# Mutating an antibody Fv against a MoaD/ThiS family protein

The target is a MoaD/ThiS family protein from Bacillota.

Target sequence: MQVRVKPVSYLKKYLPEGEKVMVKELTAPVTVAELLALCGFPEELQPLVTVNGRRKKLDYRVADGDEILIAPPAAGG

Starting Fv, with heavy (H:) and light (L:) chains each numbered sequentially: VH: QVQLQQPGAELVKPGASVKLSCKASGYTFTDYHIHWVKQRPGRGLEWIGRIFIEFNAVKYNEKFKSKATLTVDKPSSTAYMQLSSLTSEDSAVYYCARDLRGMPPSMAYWGQGTTLTVSS VL: QAVVTQESALTTSPGETVTLTCRSSTGAVTIVNLANWVQEKPDHLFTGLIGGTSNRFPGVPARFSGSLIGDKAALTITGAQTEDEAIYFCALQYGYTWVFGGGTKLTVL

Modelled complex:
């Protein structure tokens, strides 16, 4: 299965040099928390996550073709 | 180019403490983890811990929690590991290693190591 | 506490394919163990090869590949070269802690 992970704003610094999105090939479903680790985001980061445009929590299990946006946490969060 | 510079050798007395340095260059220091690894002949490699520089966030191997302290000096782009209450078991080569972005934290770029000798 | 086990020594020849393995005492190695392969050459020259089980680091020759084979992590060298003679360590992650194997001495004759 394949998922696309797009960090935005100042979180783009976690992308490999010259990349605008991370494409991850997965052999089994993983949670959003596990996917963030596979993408190299530090565990201390508490981002806002959307999957296909809808906000999801860290325990959501990703599906094939999911488009995942990683954004800075909301103000006051 | 990515470089992690470590002093070649340190000689210390038992019971003392030492602070080993790892000076980073060629990249944005705060965007990465630095790992520390111990190598003794016949004992292989042991992972000591890691620090994520931006958040000053440290994770330790439980075996080393009371022995090692990981810190950074962001202005000088230098990571440090302090080893306390030194014994002959602490004589080893100590490496720092950096990870990569877009991948799980791992040991990709390595320093040349510092040979620590605890002489009793 | 996990123990990570590797072959102590392997011998191959230039042009051959060789596979090094990395076993966990706790059971099957899975994608969450994030196998990291590192090469040591004389004198204490360490170079990372593979992270996250299968991700080749920049500048590492394409003949090096990482995978899960059965219940182990594996490093495969397809078309070994004489300069590949080295000690190869794997590390497996358990939670946030890494455990190294004992290393495999690869001889290329």
């Amino acid at each position: 299965m394949q998922v696309r992970v797009k960090p935005v704003s100042y979180l783009k610094k976690y992308l490999p040099e010259g990349e605008k999105v991370m494409v991850k090939e997965l052999t089994a479903p993983v949670t959003v928390a596990e996917l963030l680790a596979l993408c190299g985001f530090p565990e201390e980061l508490q981002p806002l996550v959307t999957v296909n445009g809808r906000r999801k929590k860290l325990d959501y299990r990703v599906a094939d073709g999911d488009e995942i946006l990683i954004a800075p946490p909301a103000a006051g969060g | 180019q990515v470089q992690l510079q470590q002093p070649g050798a340190e000689l210390v007395k038992p019971g003392a403490s030492v602070k080993l340095s790892c000076k980073a260059s060629g990249y944005t220091f705060t965007d990465y983890h630095i790992h520390w690894v111990k190598q003794r002949p016949g004992r292989g490699l042991e992972w000591i811990g890691r620090i994520f520089i931006e958040f000053n966030a440290v994770k330790y191997n439980e075996k080393f929690k009371s022995k090692a302290t990981l810190t950074v000096d962001k202005p000088s782009s230098t990571a440090y590991m302090q080893l306390s209450s030194l014994t002959s078991e602490d004589s080893a080569v100590y490496y720092c290693a950096r990870d990569l972005r877009g991948m799980p934290p791992s040991m990709a770029y390595w320093g040349q190591g510092t040979t620590l000798t605890v002489s009793s | 506490q996990a123990v990570v086990t590797q072959e102590s020594a392997l011998t191959t020849s230039p042009g051959e394919t060789v596979t090094l393995t990395c076993r966990s005492s706790t059971g099957a190695v899975t994608i969450v163990n994030l196998a990291n392969w590192v090469q040591e050459k004389p004198d204490h020259l360490f170079t990372g090869l593979i992270g996250g089980t299968s991700n080749r680091f920049p500048g590492v020759p394409a003949r090096f590949s990482g995978s899960l084979i059965g219940d182990k992590a594996a490093l495969t060298i397809t078309g070994a070269q004489t300069e590949d003679e080295a000690i190869y360590f794997c590390a497996l992650q358990y939670g946030y802690t890494w455990v190294f194997g004992g290393g495999t001495k690869l001889t290329v004759l």

Every structure here is a computed model, and every binding outcome is a prediction rather than a measurement.

## H:F52V

H:F52V makes predicted binding stronger. In CDR-H2, the phenylalanine packs against Y14 and P42 (unprefixed residues are the target's), while valine touches only P42. The smaller side chain may let its neighbors settle closer: H:H33 now reaches P42, H:R50 forms a salt bridge with E44, and H:P105 meets G40, although the H:G102 backbone loses its hydrogen bond to K24. This mutant becomes the template.

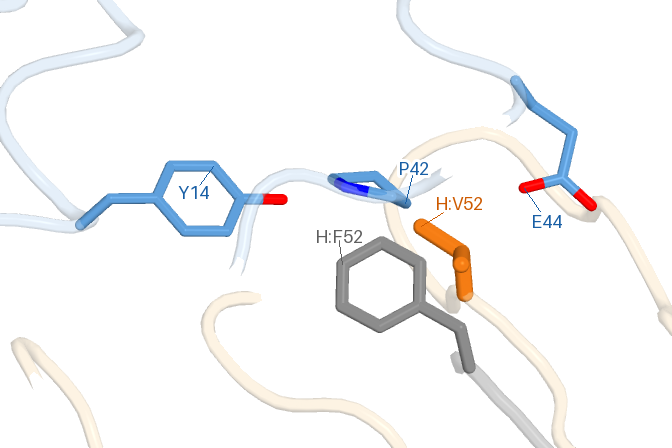
H:F52V with target Y14, P42 and E44; close-ups show the old side chain in gray, the new in orange and target residues in blue. These views use one predicted model apiece and draw its polar contacts as dashes; the description keeps to bonds found in a majority of the models.

## H:F55S

For H:F55S, the prediction is that binding stays about flat. This CDR-H2 phenylalanine rests on P42 and L45, whereas serine finds no lasting contact. Elsewhere, H:H33 picks up Y14 and H:D31 loses its salt bridge to K13. The aromatic ring seems dispensable, but the template stays as it is.

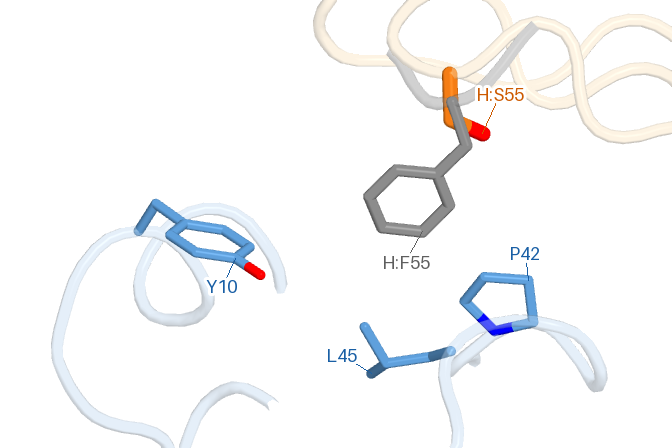
H:F55S with target Y10, P42 and L45.

## H:R50H

The way I read the model, H:R50H is a loss for binding. Histidine, shorter and mostly neutral, cannot maintain the CDR-H2 arginine's salt bridge to E44, which probably explains the decline. The H:D31–K13 bridge and packing on G40 and A37 also disappear, despite new contacts from H:F55 to E44 and H:G102 to K24. H:R50 stays.

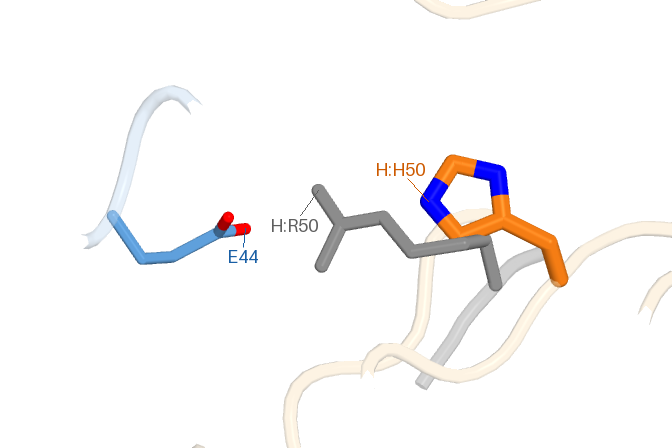
H:R50H with target E44.

## H:D31R

H:D31R has a predicted cost for complex formation. The CDR-H1 aspartate pairs with K13, while arginine only grazes it, and a new H:R101–E17 salt bridge does not compensate. H:F55S lost the same K13 bridge without evident harm, so putting like charges together may be the greater problem. The template keeps H:D31.

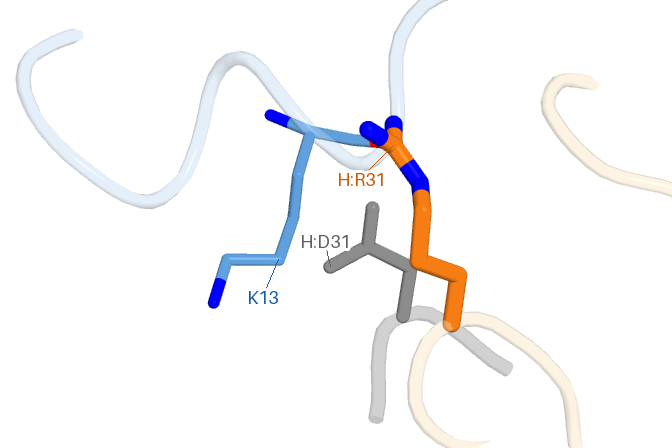
H:D31R with target K13.

## H:F55L/L:V32L

H:F55L/L:V32L is probably tighter than the template, according to the model. H:L55 trades packing on P42 and L45 for packing on E44. In CDR-L1, the longer L:L32 keeps the valine's contact with E34 and also reaches L38 on the same helix. That added hydrophobic contact is a plausible benefit, but neither mutation is tested alone. Both enter the template.

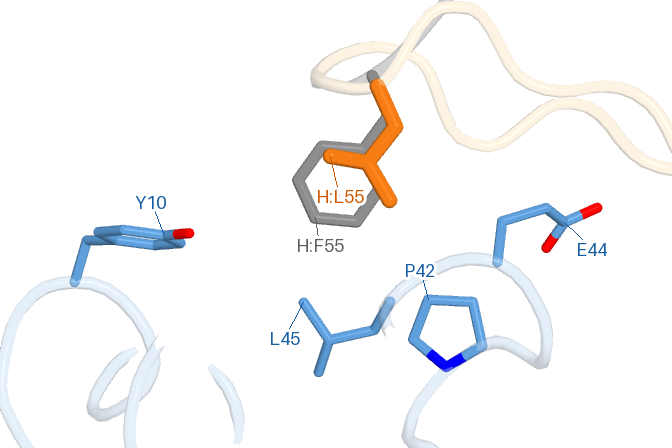
H:F55L with target Y10, P42, E44 and L45.

## L:L32E

Basically, L:L32E pushes predicted binding far downward. Glutamate still touches L38 but gives up the leucine's packing on E34. It puts a negative charge near an acidic residue and against a hydrophobic one, so repulsion and the cost of shedding water probably both contribute. L:L32 stays.

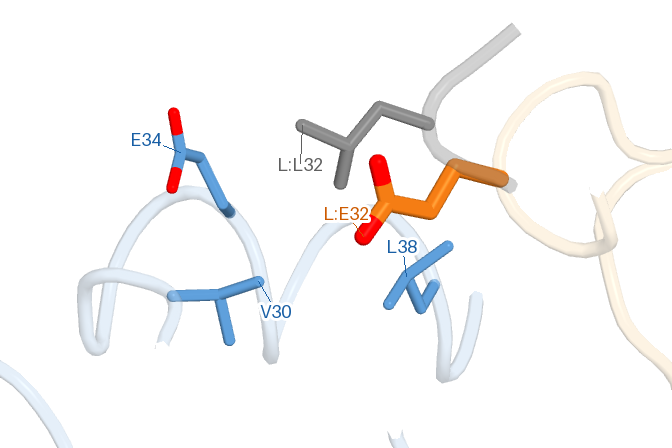
L:L32E with target V30, E34 and L38.

## L:Y96R

L:Y96R makes little difference to predicted binding. Like the CDR-L3 tyrosine, arginine packs on A37 and E43, and it adds a hydrogen bond to the F41 backbone. H:L55 gains L45 and L:I31 gains L38, while H:H33 loses a hydrogen bond to Y14. Extra contacts need not add up to an improvement, and the template is unchanged.

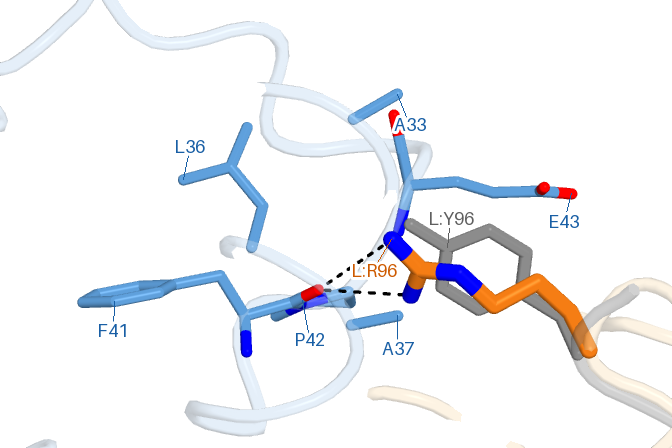
L:Y96R with target A33, L36, A37, F41, P42 and E43.

## H:R101K/L:Y96N

The call for H:R101K/L:Y96N is that modeled binding is down. In CDR-H3, arginine packs on K13 and Y14 and hydrogen-bonds to the K13 backbone. Lysine keeps the charge but only the K13 packing, perhaps because it lacks the flat guanidinium group. L:N96 holds E43, adding a hydrogen bond, but loses A37. The H:H33–Y14 bond and L:L34–L38 packing also go, while H:L55 gains L45. Either mutation could be responsible, and neither is kept.

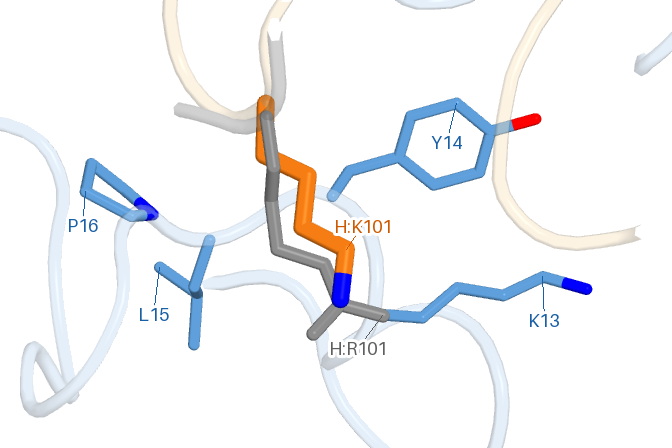
H:R101K with target K13, Y14, L15 and P16.

## L:L32N/L:Y96G

As I read the prediction, L:L32N/L:Y96G is a loss for binding. L:N32 keeps E34 and hydrogen-bonds to it but leaves L38, and L:G96 has no side chain to offer A37 or E43. H:E54 replaces H:H33 as hydrogen-bond partner to Y14, and L:I31 picks up L38. Lost packing may outweigh these gains, though the two positions' shares are unknown. The template stands.

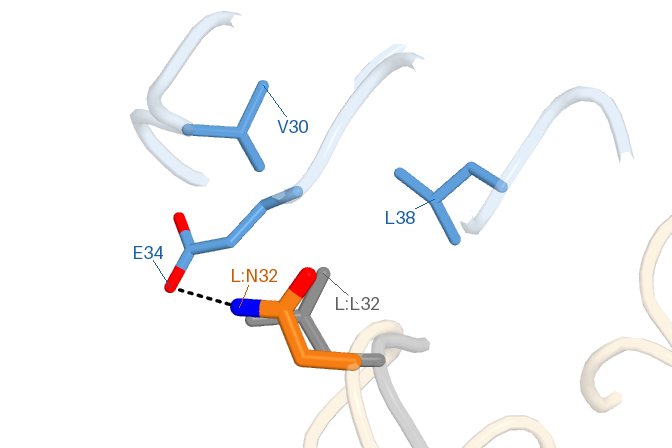
L:L32N with target V30, E34 and L38.

## L:L34Y

L:L34Y brings a predicted gain in complex formation. Both leucine and tyrosine pack on L38 from CDR-L1, so the direct contact does not explain it. The larger ring may adjust how the Fv sits: H:L55 gains L45, H:K59 packs on E43, and the H:G102–K24 bond returns. Meanwhile, the H:H33–Y14, H:P105–G40 and L:Y96–A37 contacts drop out. L:Y34 joins the template.

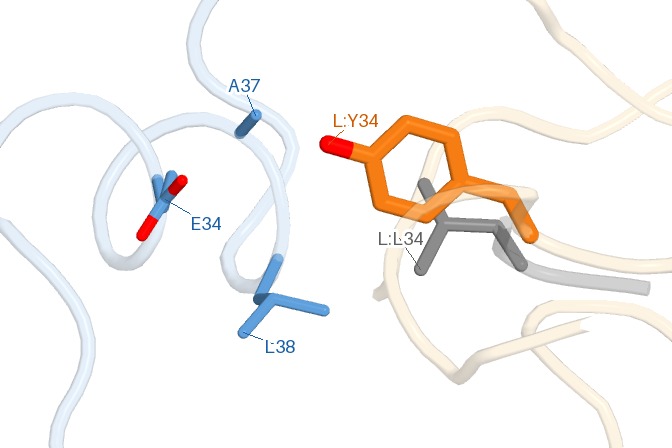
L:L34Y with target E34, A37 and L38.

## H:P105F

H:P105F is predicted to be probably looser than the template. This CDR-H3 proline only brushes A37, while phenylalanine packs on P42, so contacts alone do not account for the result. Proline restricts the backbone, and its value may lie in shaping the loop. It stays.

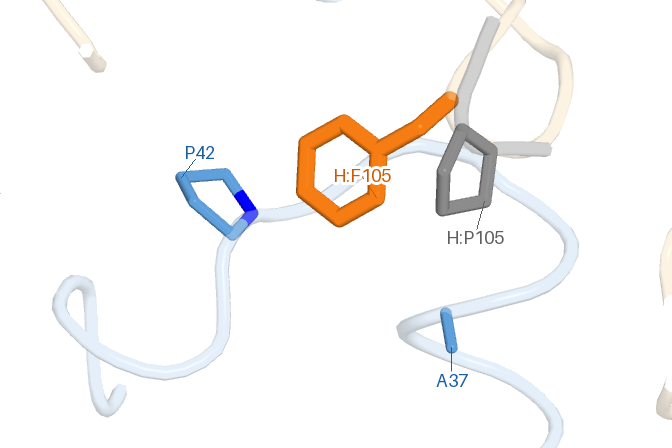
H:P105F with target A37 and P42.

## H:P104G

In short, H:P104G pushes computed binding downward. The proline packs on L38, whereas glycine only skims the stretch from A37 to G40. L:Y34 gains A37, but the backbone hydrogen bonds from H:G102 to K24 and H:M103 to G40 are lost. A more flexible CDR-H3 probably holds these bonds less well, and the mutation is dropped.

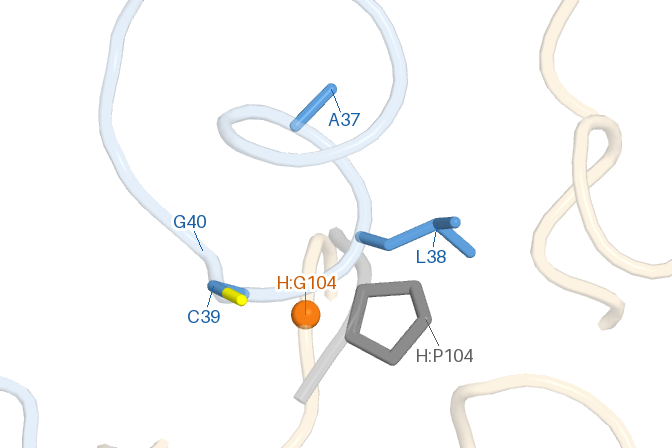
H:P104G with target A37, L38, C39 and G40.

## H:M103F/L:L32Y

H:M103F/L:L32Y makes predicted binding weaker. In CDR-H3, H:F103 keeps the methionine's backbone hydrogen bond with G40, which needs no particular side chain. L:Y32 retains E34 but loses L38. That fits a preference for leucine there, although a cost from the phenylalanine cannot be excluded. Neither is carried forward.

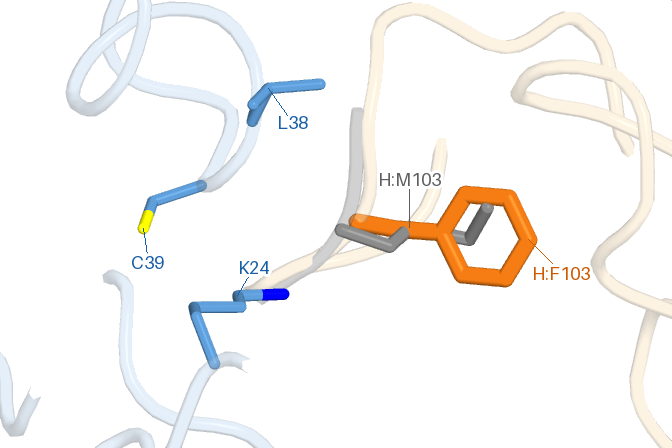
H:M103F with target K24, L38 and C39.

## H:V52W/H:G102D

For H:V52W/H:G102D, predicted binding is sharply down. In the template, H:V52 packs on P42, and the H:G102 backbone hydrogen-bonds to the Y14 backbone and to K24. The mutant cannot be placed reliably on the target, so its contacts are unknown. Tryptophan may crowd a site where valine outdoes phenylalanine, and aspartate may not fit where glycine approaches so closely. Both mutations are discarded.

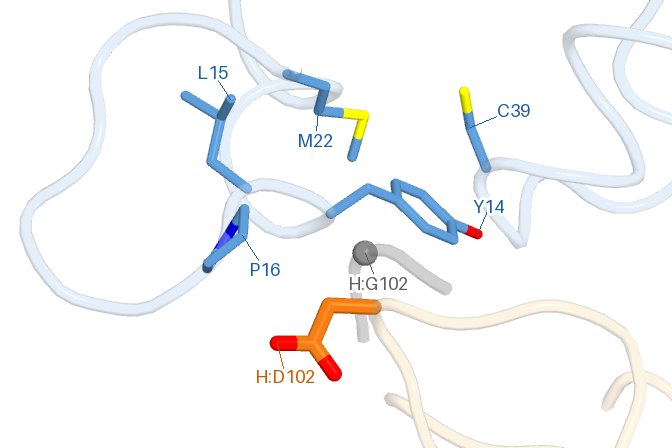
H:G102D with target Y14, L15, P16, M22 and C39.

## H:P104E

To my eye, the model makes H:P104E a loss for binding. Glutamate preserves the packing on L38 and adds a backbone hydrogen bond to it, yet the H:G102–K24 bond disappears, as it does with glycine. The shared result suggests that proline's rigidity matters beyond its contact with L38. H:P104 stays.

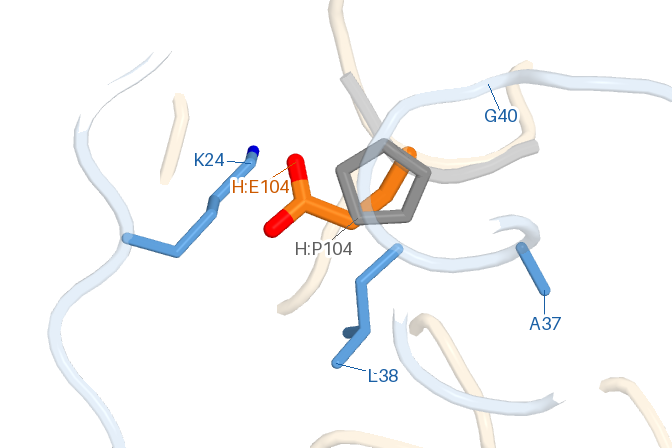
H:P104E with target K24, A37, L38 and G40.

## H:P105Q

H:P105Q carries a large predicted cost for complex formation. Glutamine hydrogen-bonds to the backbone of A37, a residue the proline hardly touches. H:P104 gains G40, and L:Y34 gains A37 and a bond to the L38 backbone. However, H:R101 stops packing on Y14, and H:G102 loses its bonds to Y14 and K24. As with phenylalanine, replacing the proline plausibly disturbs CDR-H3, and the template keeps it.

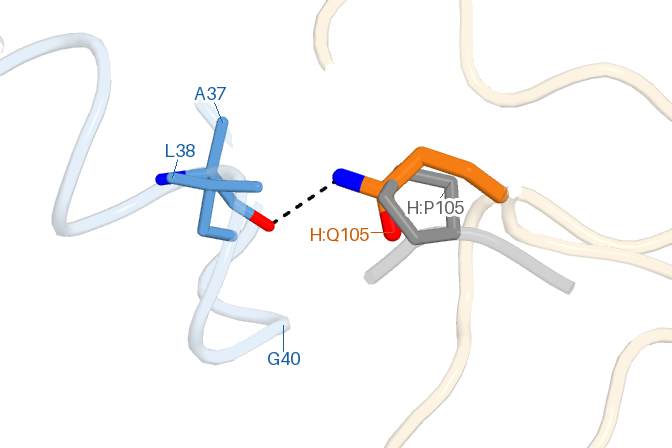
H:P105Q with target A37, L38 and G40.

## The final design and what the target wants

The best design is H:F52V/H:F55L/L:V32L/L:L34Y. It is predicted to bind far better than the starting Fv, with a confidently modeled interface.

Final sequence: VH: QVQLQQPGAELVKPGASVKLSCKASGYTFTDYHIHWVKQRPGRGLEWIGRIVIELNAVKYNEKFKSKATLTVDKPSSTAYMQLSSLTSEDSAVYYCARDLRGMPPSMAYWGQGTTLTVSS VL: QAVVTQESALTTSPGETVTLTCRSSTGAVTILNYANWVQEKPDHLFTGLIGGTSNRFPGVPARFSGSLIGDKAALTITGAQTEDEAIYFCALQYGYTWVFGGGTKLTVL

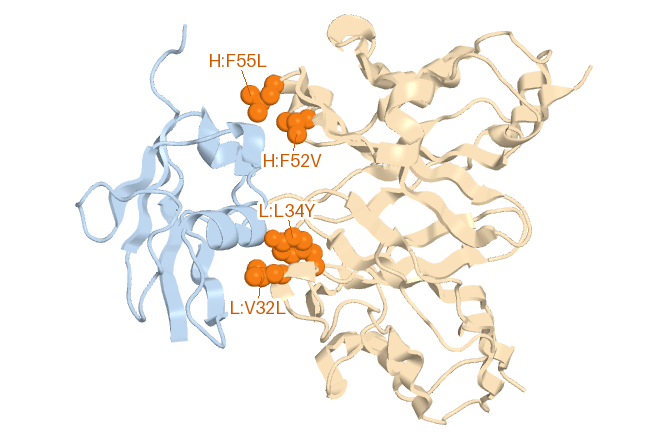
The whole final complex, with the target in pale blue, the binder in pale orange and side chains that differ from the start as orange spheres.

The predictions favor hydrophobic cover for target L38, supplied by L:I31, L:L32, L:Y34 and H:P104. Leucine at L:32 and tyrosine at L:34 do best among the residues tried. Near P42, where H:H33 also packs, they favor a compact valine at H:52. H:55, whose leucine rests on E44 and L45, appears more tolerant, and L:96 accepts tyrosine or arginine.

They also favor complementary charges: acidic H:D31 and H:E54 face K13, while basic H:R50, H:K59 and H:R101 pair with E44, E43 and E17, respectively. Of these, only H:D31 and H:R50 are mutated alone. CDR-H3 appears to need its shape preserved, with arginine at H:101 against K13 and Y14, the backbones of H:G102 and H:M103 bonding to Y14, K24 and G40, and prolines at H:104 and H:105.

The predictions argue against an acid at L:32 near E34, a positive charge at H:31 near K13, and bulky aromatics at H:52. They also disfavor replacing either proline, even when the new residue gains a contact of its own.